An aspartate on one of the target's strands is the most distinctive residue of this site, offering both a negative charge and a backbone that can accept and donate hydrogen bonds. The target is a HicB family antitoxin from an alphaproteobacterial type II toxin-antitoxin system, possibly just one domain of it, and the binder is a nanobody.

Target: MADTHYEIRVTPLSQEDGGGYMAMVPDLDGCVSDGETPQEAVANAMDAIAQWLQARQEMGRAIPAPGSAARQQSHPRKPEKLAGG

Starting nanobody: EVQLVESGGGLVQAGGSLRLSCAASGFTLIGGIGYWYRQAPGKEREWVAAILRRGLAIYADSVKGRFTISRDNSKNTVYLQMNSLKPEDTAVYYCNVFARDRGGPARFYWGQGTQVTVSS

Backbone model:
């Protein structure tokens, strides 16, 4: 069973950017794809996830856990000191 | 046979510029996604930039405004123009492509890397 819990963020693209939709996978660095429709962009991103993970494992590297990038970004940093919560 | 050949690395003074090239053979970059990654000594490989199938460029925050990824379809080549280089940009830079090889599933292809050294 493939690990399917990675977040996929879909964003429409302007005509200047080529149109269609971009799909990004924040937990997997550089794992991004696109498509003509949101459904196609997601399908392409899922294919990219599978290949990204396979390539990482073939290189003998650990794969990131789902939610790892979101955990780093889920609490906004303040330029001053950390608030308690 | 699919090959990615990187070039353009070298030693440069801080504030200088370099252009990296990643020439693909055995498949077309049209319809694929190009990426640049880098790995500094003792650090994990980090993503630098991507250029999508339709030409949109995306950058890591650390290089926005200084680096530009581009693609020349006639030469089947992805470029990384690096301006205002800093010693912290010192790393091995890797080209990576996610593309389909004629009706097959999409696959990642990696180059061997090219060294960039920025002296102070």
């Amino acid at each position: 069973m493939a690990d399917t819990h990675y977040e996929i963020r879909v964003t429409p693209l302007s005509q200047e950017d080529g149109g269609g939709y971009m799909a990004m996978v924040p937990d997997l660095d550089g794992c991004v794809s696109d498509g003509e429709t949101p459904q196609e962009a997601v399908a392409n991103a899922m294919d990219a996830i599978a290949q990204w993970l396979q390539a990482r494992q073939e290189m003998g590297r650990a794969i990131p856990a789902p939610g790892s990038a979101a955990r780093q970004q889920s609490h906004p940093r303040k330029p001053e000191k950390l608030a308690g919560g | 046979e699919v090959q990615l050949v990187e070039s353009g690395g070298g030693l440069v003074q801080a504030g200088g510029s370099l252009r990296l090239s990643c020439a693909a053979s055995g498949f077309t970059l049209i319809g694929g996604i190009g990426y640049w990654y880098r790995q500094a000594p003792g650090k994990e490989r980090e993503w630098v930039a991507a250029i999508l199938r339709r030409g949109l460029a995306i950058y890591a925050d650390s290089v926005k405004g200084r680096f530009t990824i581009s693609r020349d379809n006639s030469k089947n080549t992805v470029y990384l123009q690096m301006n205002s280089l800093k010693p912290e940009d010192t790393a091995v830079y890797y080209c990576n492509v996610f593309a389909r090889d004629r009706g097959g599933p999409a696959r990642f292809y990696w180059g061997q890397g090219t060294q960039v050294t920025v002296s102070s």

Every structure and verdict here comes from computation, with no affinity measured. Numbering is sequential along each chain, not an antibody scheme. All replacements are in the nanobody, and each variant is built on and compared with the best design so far, the incumbent.

The first variant combines L52Q and A106Y. In CDR2, L52 rests on the target's strand residues M22 and V32, while A106 in CDR3 grazes target Q51. The modelled interface deteriorates, and no reliable pose emerges. A polar amide may suit that greasy patch poorly, or the tyrosine may be too bulky.

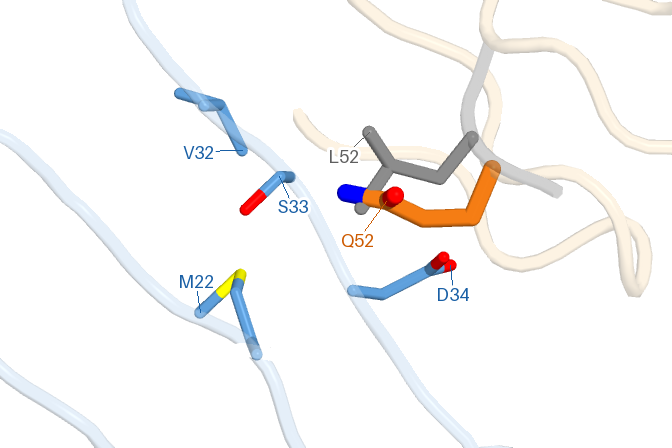
L52Q by target M22 and V32, with the old side chain gray, the new one orange and target residues blue. The close-ups each come from a single predicted structure, whose polar contacts are dashed; the discussion ignores those that don't recur across predictions.

Next come R53K and R107L. R53 hydrogen-bonds to target S33 and grips D34, the strand aspartate, through hydrogen bonds and a salt bridge. R107 only brushes target Q51. Predicted affinity holds steady. K53 loses the salt bridge but keeps its packing and backbone bond to D34, and the binder's R54 adds a backbone bond there, perhaps compensating.

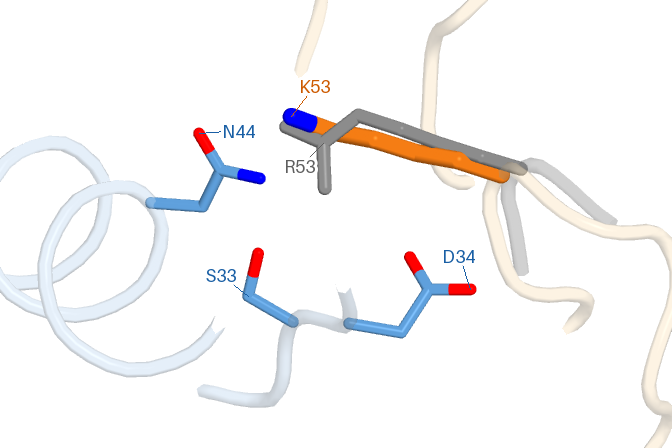
R53K beside target S33 and D34.

I33P and F98W change a CDR1 residue lying on target S33 and a CDR3 ring lying on the target helix at D47, A48 and Q51. Predicted affinity falls, with no dependable placement of the binder. Proline could distort its loop, and tryptophan could crowd the helix.

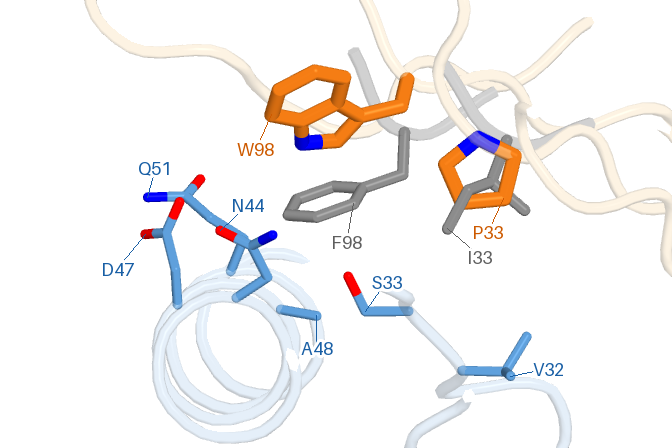
F98W and I33P laid onto the earlier design's pose, near target S33, D47, A48 and Q51.

Y35F is paired with R100L. Y35 touches target G30 and V32 and hydrogen-bonds to the V32 backbone, while R100 forms a salt bridge with target D47. The modelled interface comes out about level. F35 still leans on V32, L100 has no lasting contact, and R54 gains a bond to the target's G19 backbone. Neither lost polar contact seems essential here.

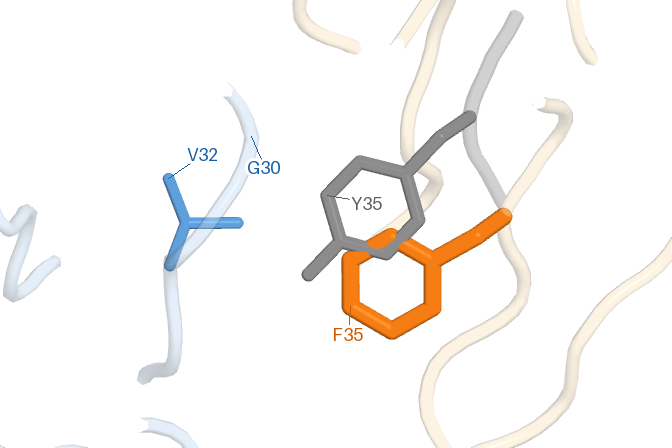
Y35F next to target G30 and V32.

R107G removes a side chain that skims target Q51, and F108Y adds a hydroxyl to a ring seated on target Q51 and W52. There is little change in predicted affinity. G107 makes no steady contact and Y108 shifts to A48 and Q51, suggesting some latitude in this part of CDR3.

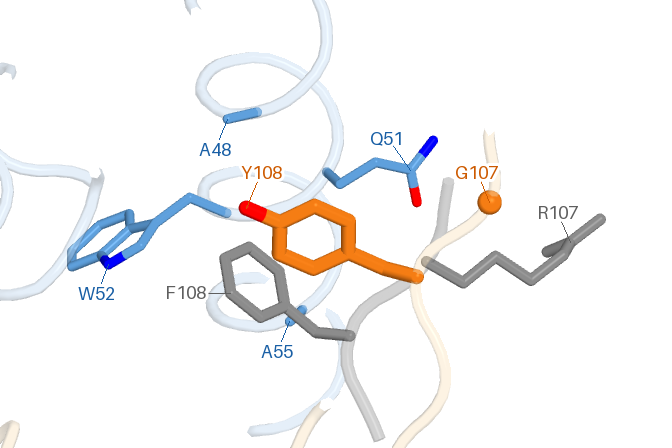
F108Y and R107G near target A48, Q51 and W52.

L29I alters a CDR1 residue with no regular target contact, and F108D replaces that same ring on Q51 and W52. The modelled interface deteriorates and the pose becomes uncertain. A carboxylate may be unwelcome near the acidic target D47, though an effect of I29 on loop shape is also possible.

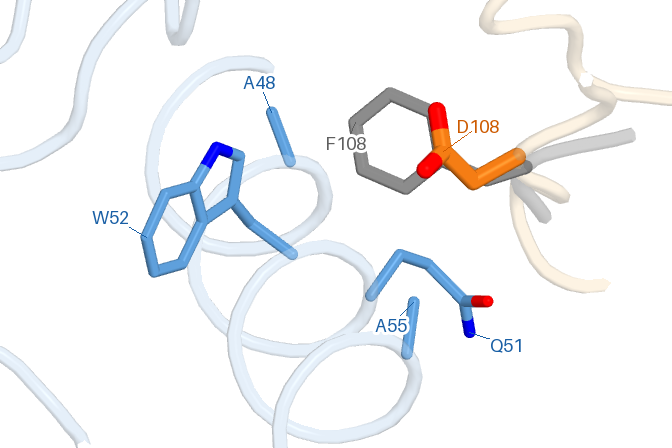
F108D facing target Q51 and W52.

L56I changes the CDR2 leucine against target L13 and D17, and F98K changes the ring over target D47, A48 and Q51. Predicted affinity drops, and the complex cannot be modelled with confidence. Burying a charge against A48 is a plausible cost, but the isoleucine's share is unknown.

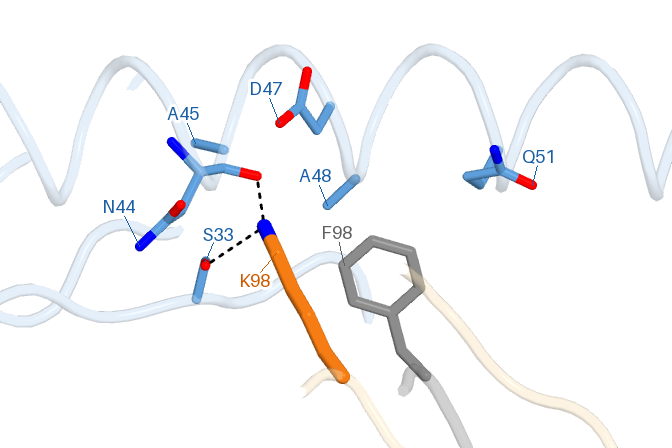
F98K by target D47, A48 and Q51.

With I33F and A50R, the old residues are one that contacts target S33 and one that just reaches target V32. The result is a deterioration of the modelled interface, with no trustworthy pose. Both side chains grow, so crowding against the strand is a reasonable guess.

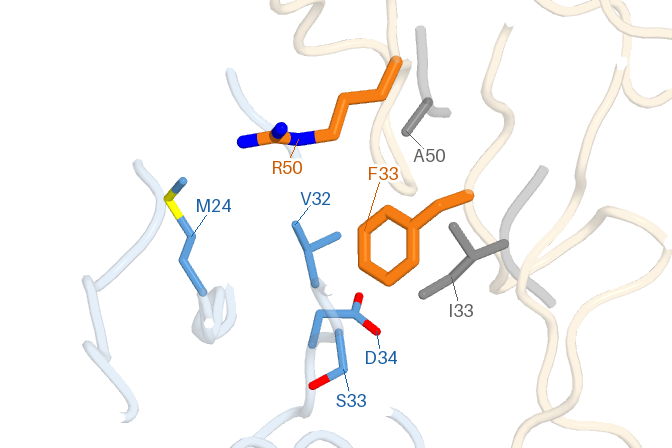
I33F and A50R near target V32 and S33.

Y35F returns, again removing the hydroxyl near target V32, now alongside I58D at a CDR2 residue that covers target M22 and V32. Predicted affinity falls, and no clear binding mode appears. Since Y35F was tolerated earlier, suspicion rests on the aspartate, which would put a charge on a hydrophobic patch.

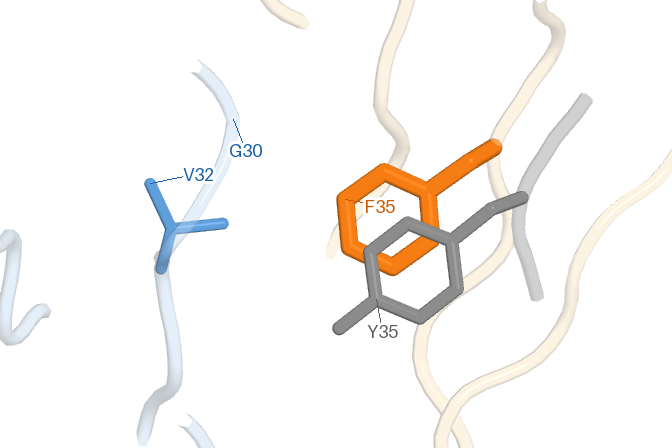
Y35F with target G30 and V32.

L52A and R53L replace the leucine on target M22 and V32 and the arginine bonded to target S33 and D34. The modelled interface deteriorates, leaving the binder without a settled position. Losing hydrophobic cover and polar bonds together may be too much.

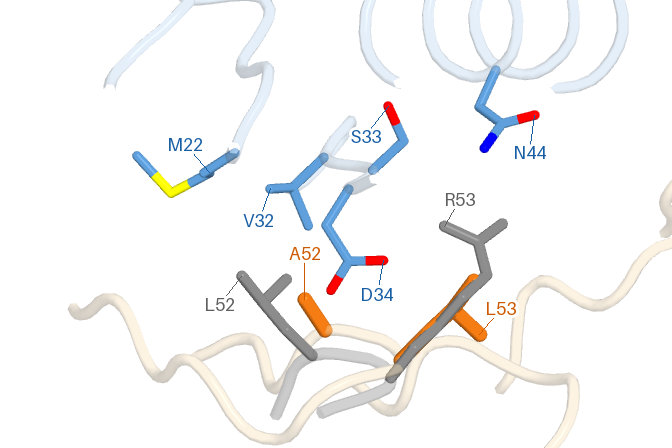
R53L and L52A by target M22, V32, S33 and D34.

F98L and F108S remove both CDR3 rings from the target helix, one on D47, A48 and Q51, the other on Q51 and W52. Predicted affinity rises, and this variant becomes the incumbent. L98 sits on A48, S108 touches Q51 and bonds to it through the backbone, and the binder's A106 now meets D47. The smaller pair may let the loop settle closer, though neither replacement can be credited alone.

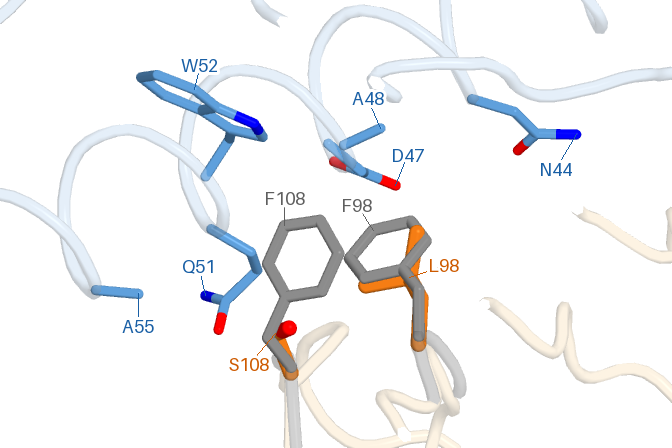
F98L and F108S along target D47, A48, Q51 and W52.

On that background, L98Y and R107K change the leucine on target A48 and the arginine at the fringe of target Q51. Predicted affinity falls sharply. Y98 touches D47, A48 and Q51 and bonds to the D47 backbone, and K107 stays peripheral, but A106 loses D47. The ring may displace the loop, so added contacts need not mean a better fit.

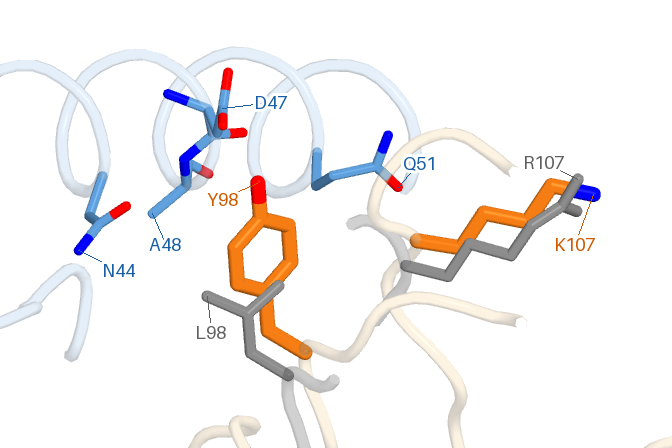
L98Y and R107K near target D47, A48 and Q51.

L98I reshapes the contact with target A48, while S108W replaces the serine bonded to target Q51. The modelled interface deteriorates. W108 reaches Q51 and W52 without the backbone bond, I98 scarcely meets A48, and A106 again leaves D47. Bulk at 108 or branching at 98 could be holding CDR3 away.

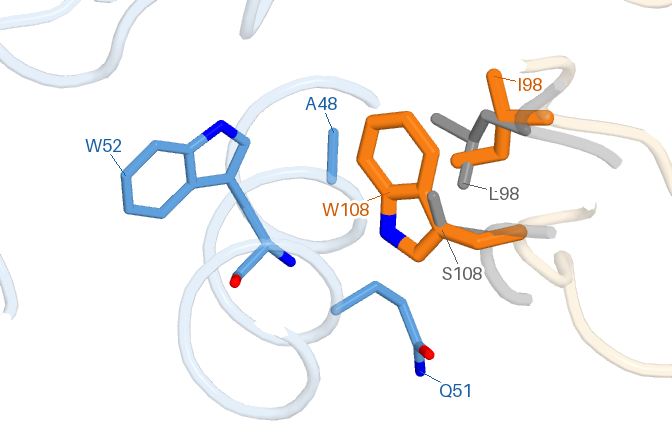
S108W and L98I against target A48, Q51 and W52.

Y35N and R54S act on the tyrosine bonded to the target's V32 backbone and on an arginine that bonds to the target's G18 backbone and pairs with E36. Predicted affinity drops steeply, with no credible pose. Both new side chains are probably too short to reach the old partners.

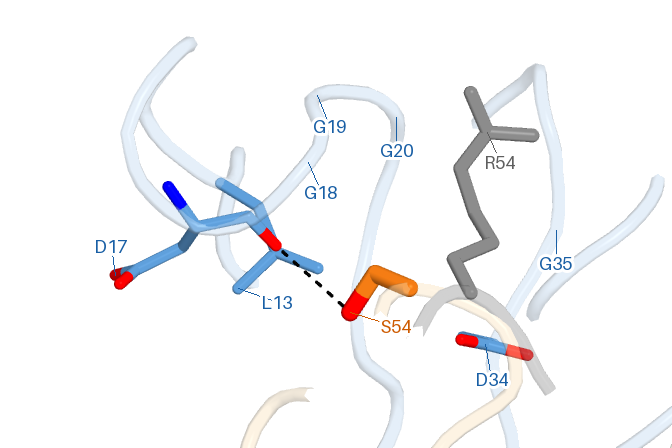
R54S beside target D17, G18 and G19.

R53V and S108N replace the arginine on target S33 and D34 and the serine on target Q51. The modelled interface deteriorates badly. V53 keeps the packing and backbone bond to D34, much as lysine did, and N108 touches Q51 without its backbone bond. The cost may lie in that lost bond, in losing the positive charge at 53, or in both.

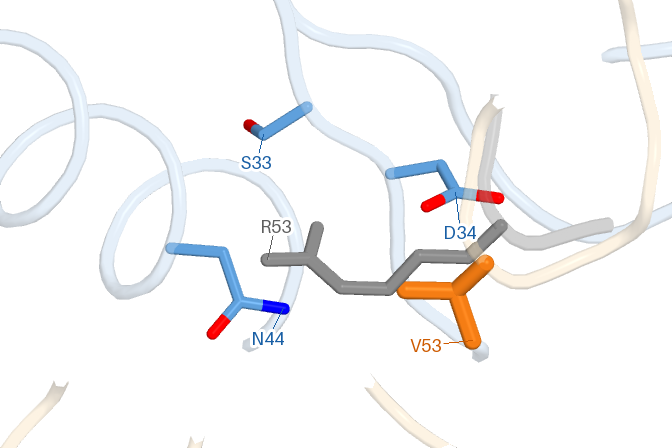
R53V by target S33 and D34.

L56K is combined with P105I. In the incumbent, L56 touches target L13, D17 and K78, while P105 in CDR3 has no stable contact. The modelled interface improves, and both replacements carry forward. K56 lies along D17 and forms a salt bridge with it, while I105 remains clear of the target. The charge pair is the likelier reason, though losing proline could also affect the loop.

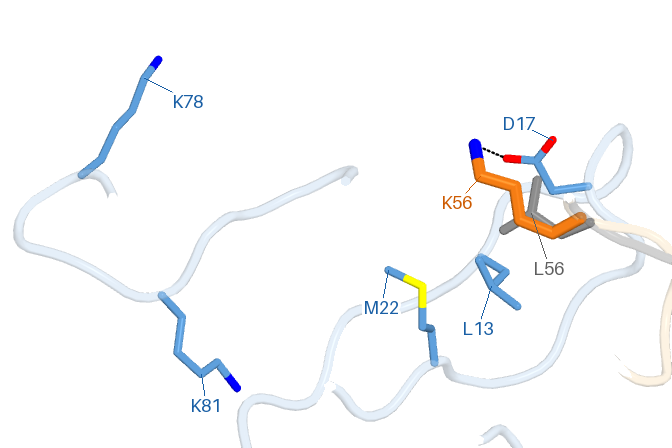
L56K near target L13, D17 and K78.

L29I reappears with R107H, at one position away from the target and another that hardly touches target Q51. Predicted affinity falls a long way. Neither new residue makes a steady contact, but S108 loses its backbone bond to Q51. Direct contacts explain little, and a change in loop shape is possible.

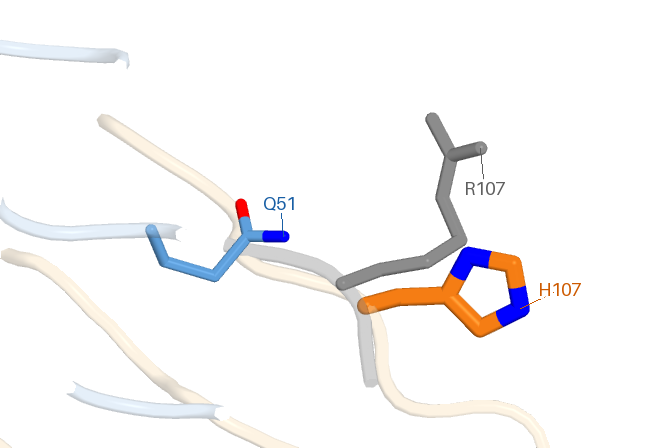
R107H near target Q51.

I33V and L98A trim the side chain on target S33 and the one now on target A48 and Q51. The modelled interface is rated much the same. Both make only glancing contact, and the binder's W47 and S108 lose their backbone bonds to target D29 and Q51. The contacts do not explain why this costs so little.

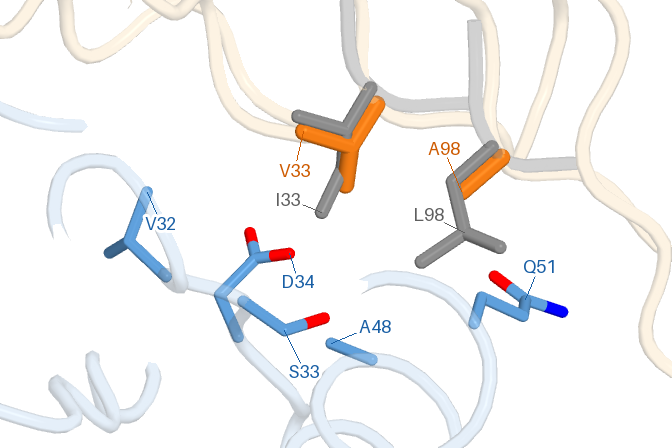
I33V and L98A by target S33, A48 and Q51.

Y35L and I58E replace the tyrosine bonded to target V32 and the isoleucine over target M22 and V32. Down goes predicted affinity. L35 merely brushes target G30, and E58 keeps M22 but loses V32. Uncovering V32 and bringing a charge to that patch probably both hurt.

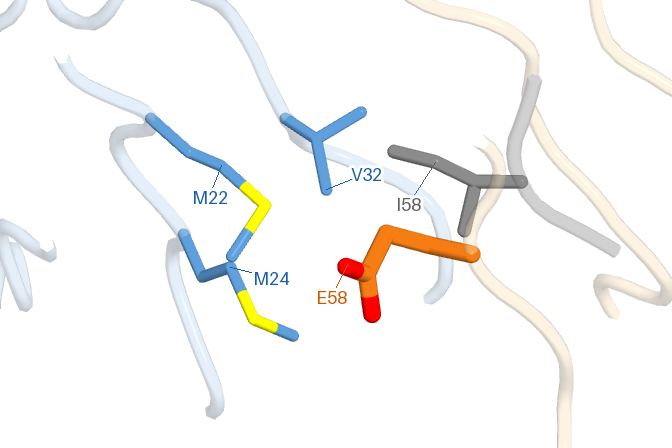
I58E beside target M22 and V32.

The best design overall carries L56K, F98L, P105I and F108S. Its predicted affinity is far above that of the start, although the modelled interface is only moderately confident.

Final nanobody: EVQLVESGGGLVQAGGSLRLSCAASGFTLIGGIGYWYRQAPGKEREWVAAILRRGKAIYADSVKGRFTISRDNSKNTVYLQMNSLKPEDTAVYYCNVLARDRGGIARSYWGQGTQVTVSS

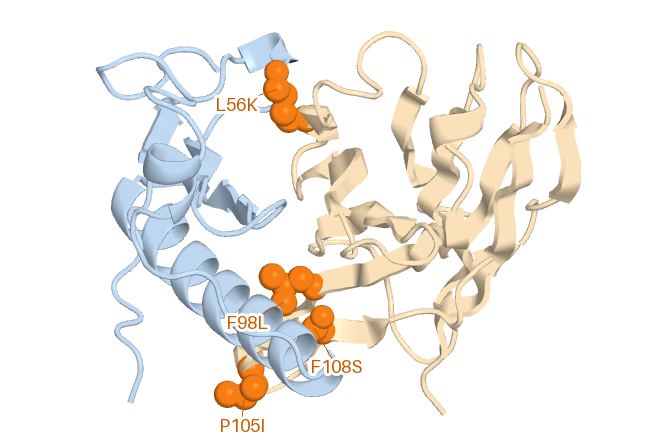
The final complex, with the target pale blue, the binder pale orange and side chains that differ from the start as orange spheres.

The predictions favor a binder that covers the target's M22 and V32 with aliphatic side chains at 52 and 58, and keeps an aromatic ring at 35. Around that patch they favor positive charge, with R53 on target D34, R54 on E36 and K56 on D17, and lysine is tolerated at 53. R100 pairs with target D47 but seems dispensable. The framework adds W47 on target D29 and G30, and E44 paired with target R56 and R61, though neither was varied.

Against the target helix at A48 and Q51, the predictions favor modest side chains, with L98 and S108 together the best pair tried. They disfavor variants that put acids at 58, polar or tiny residues at 52, large rings back into the trimmed CDR3, or bulk at 33 and 50. Because replacements always came in pairs, each of these preferences remains an inference.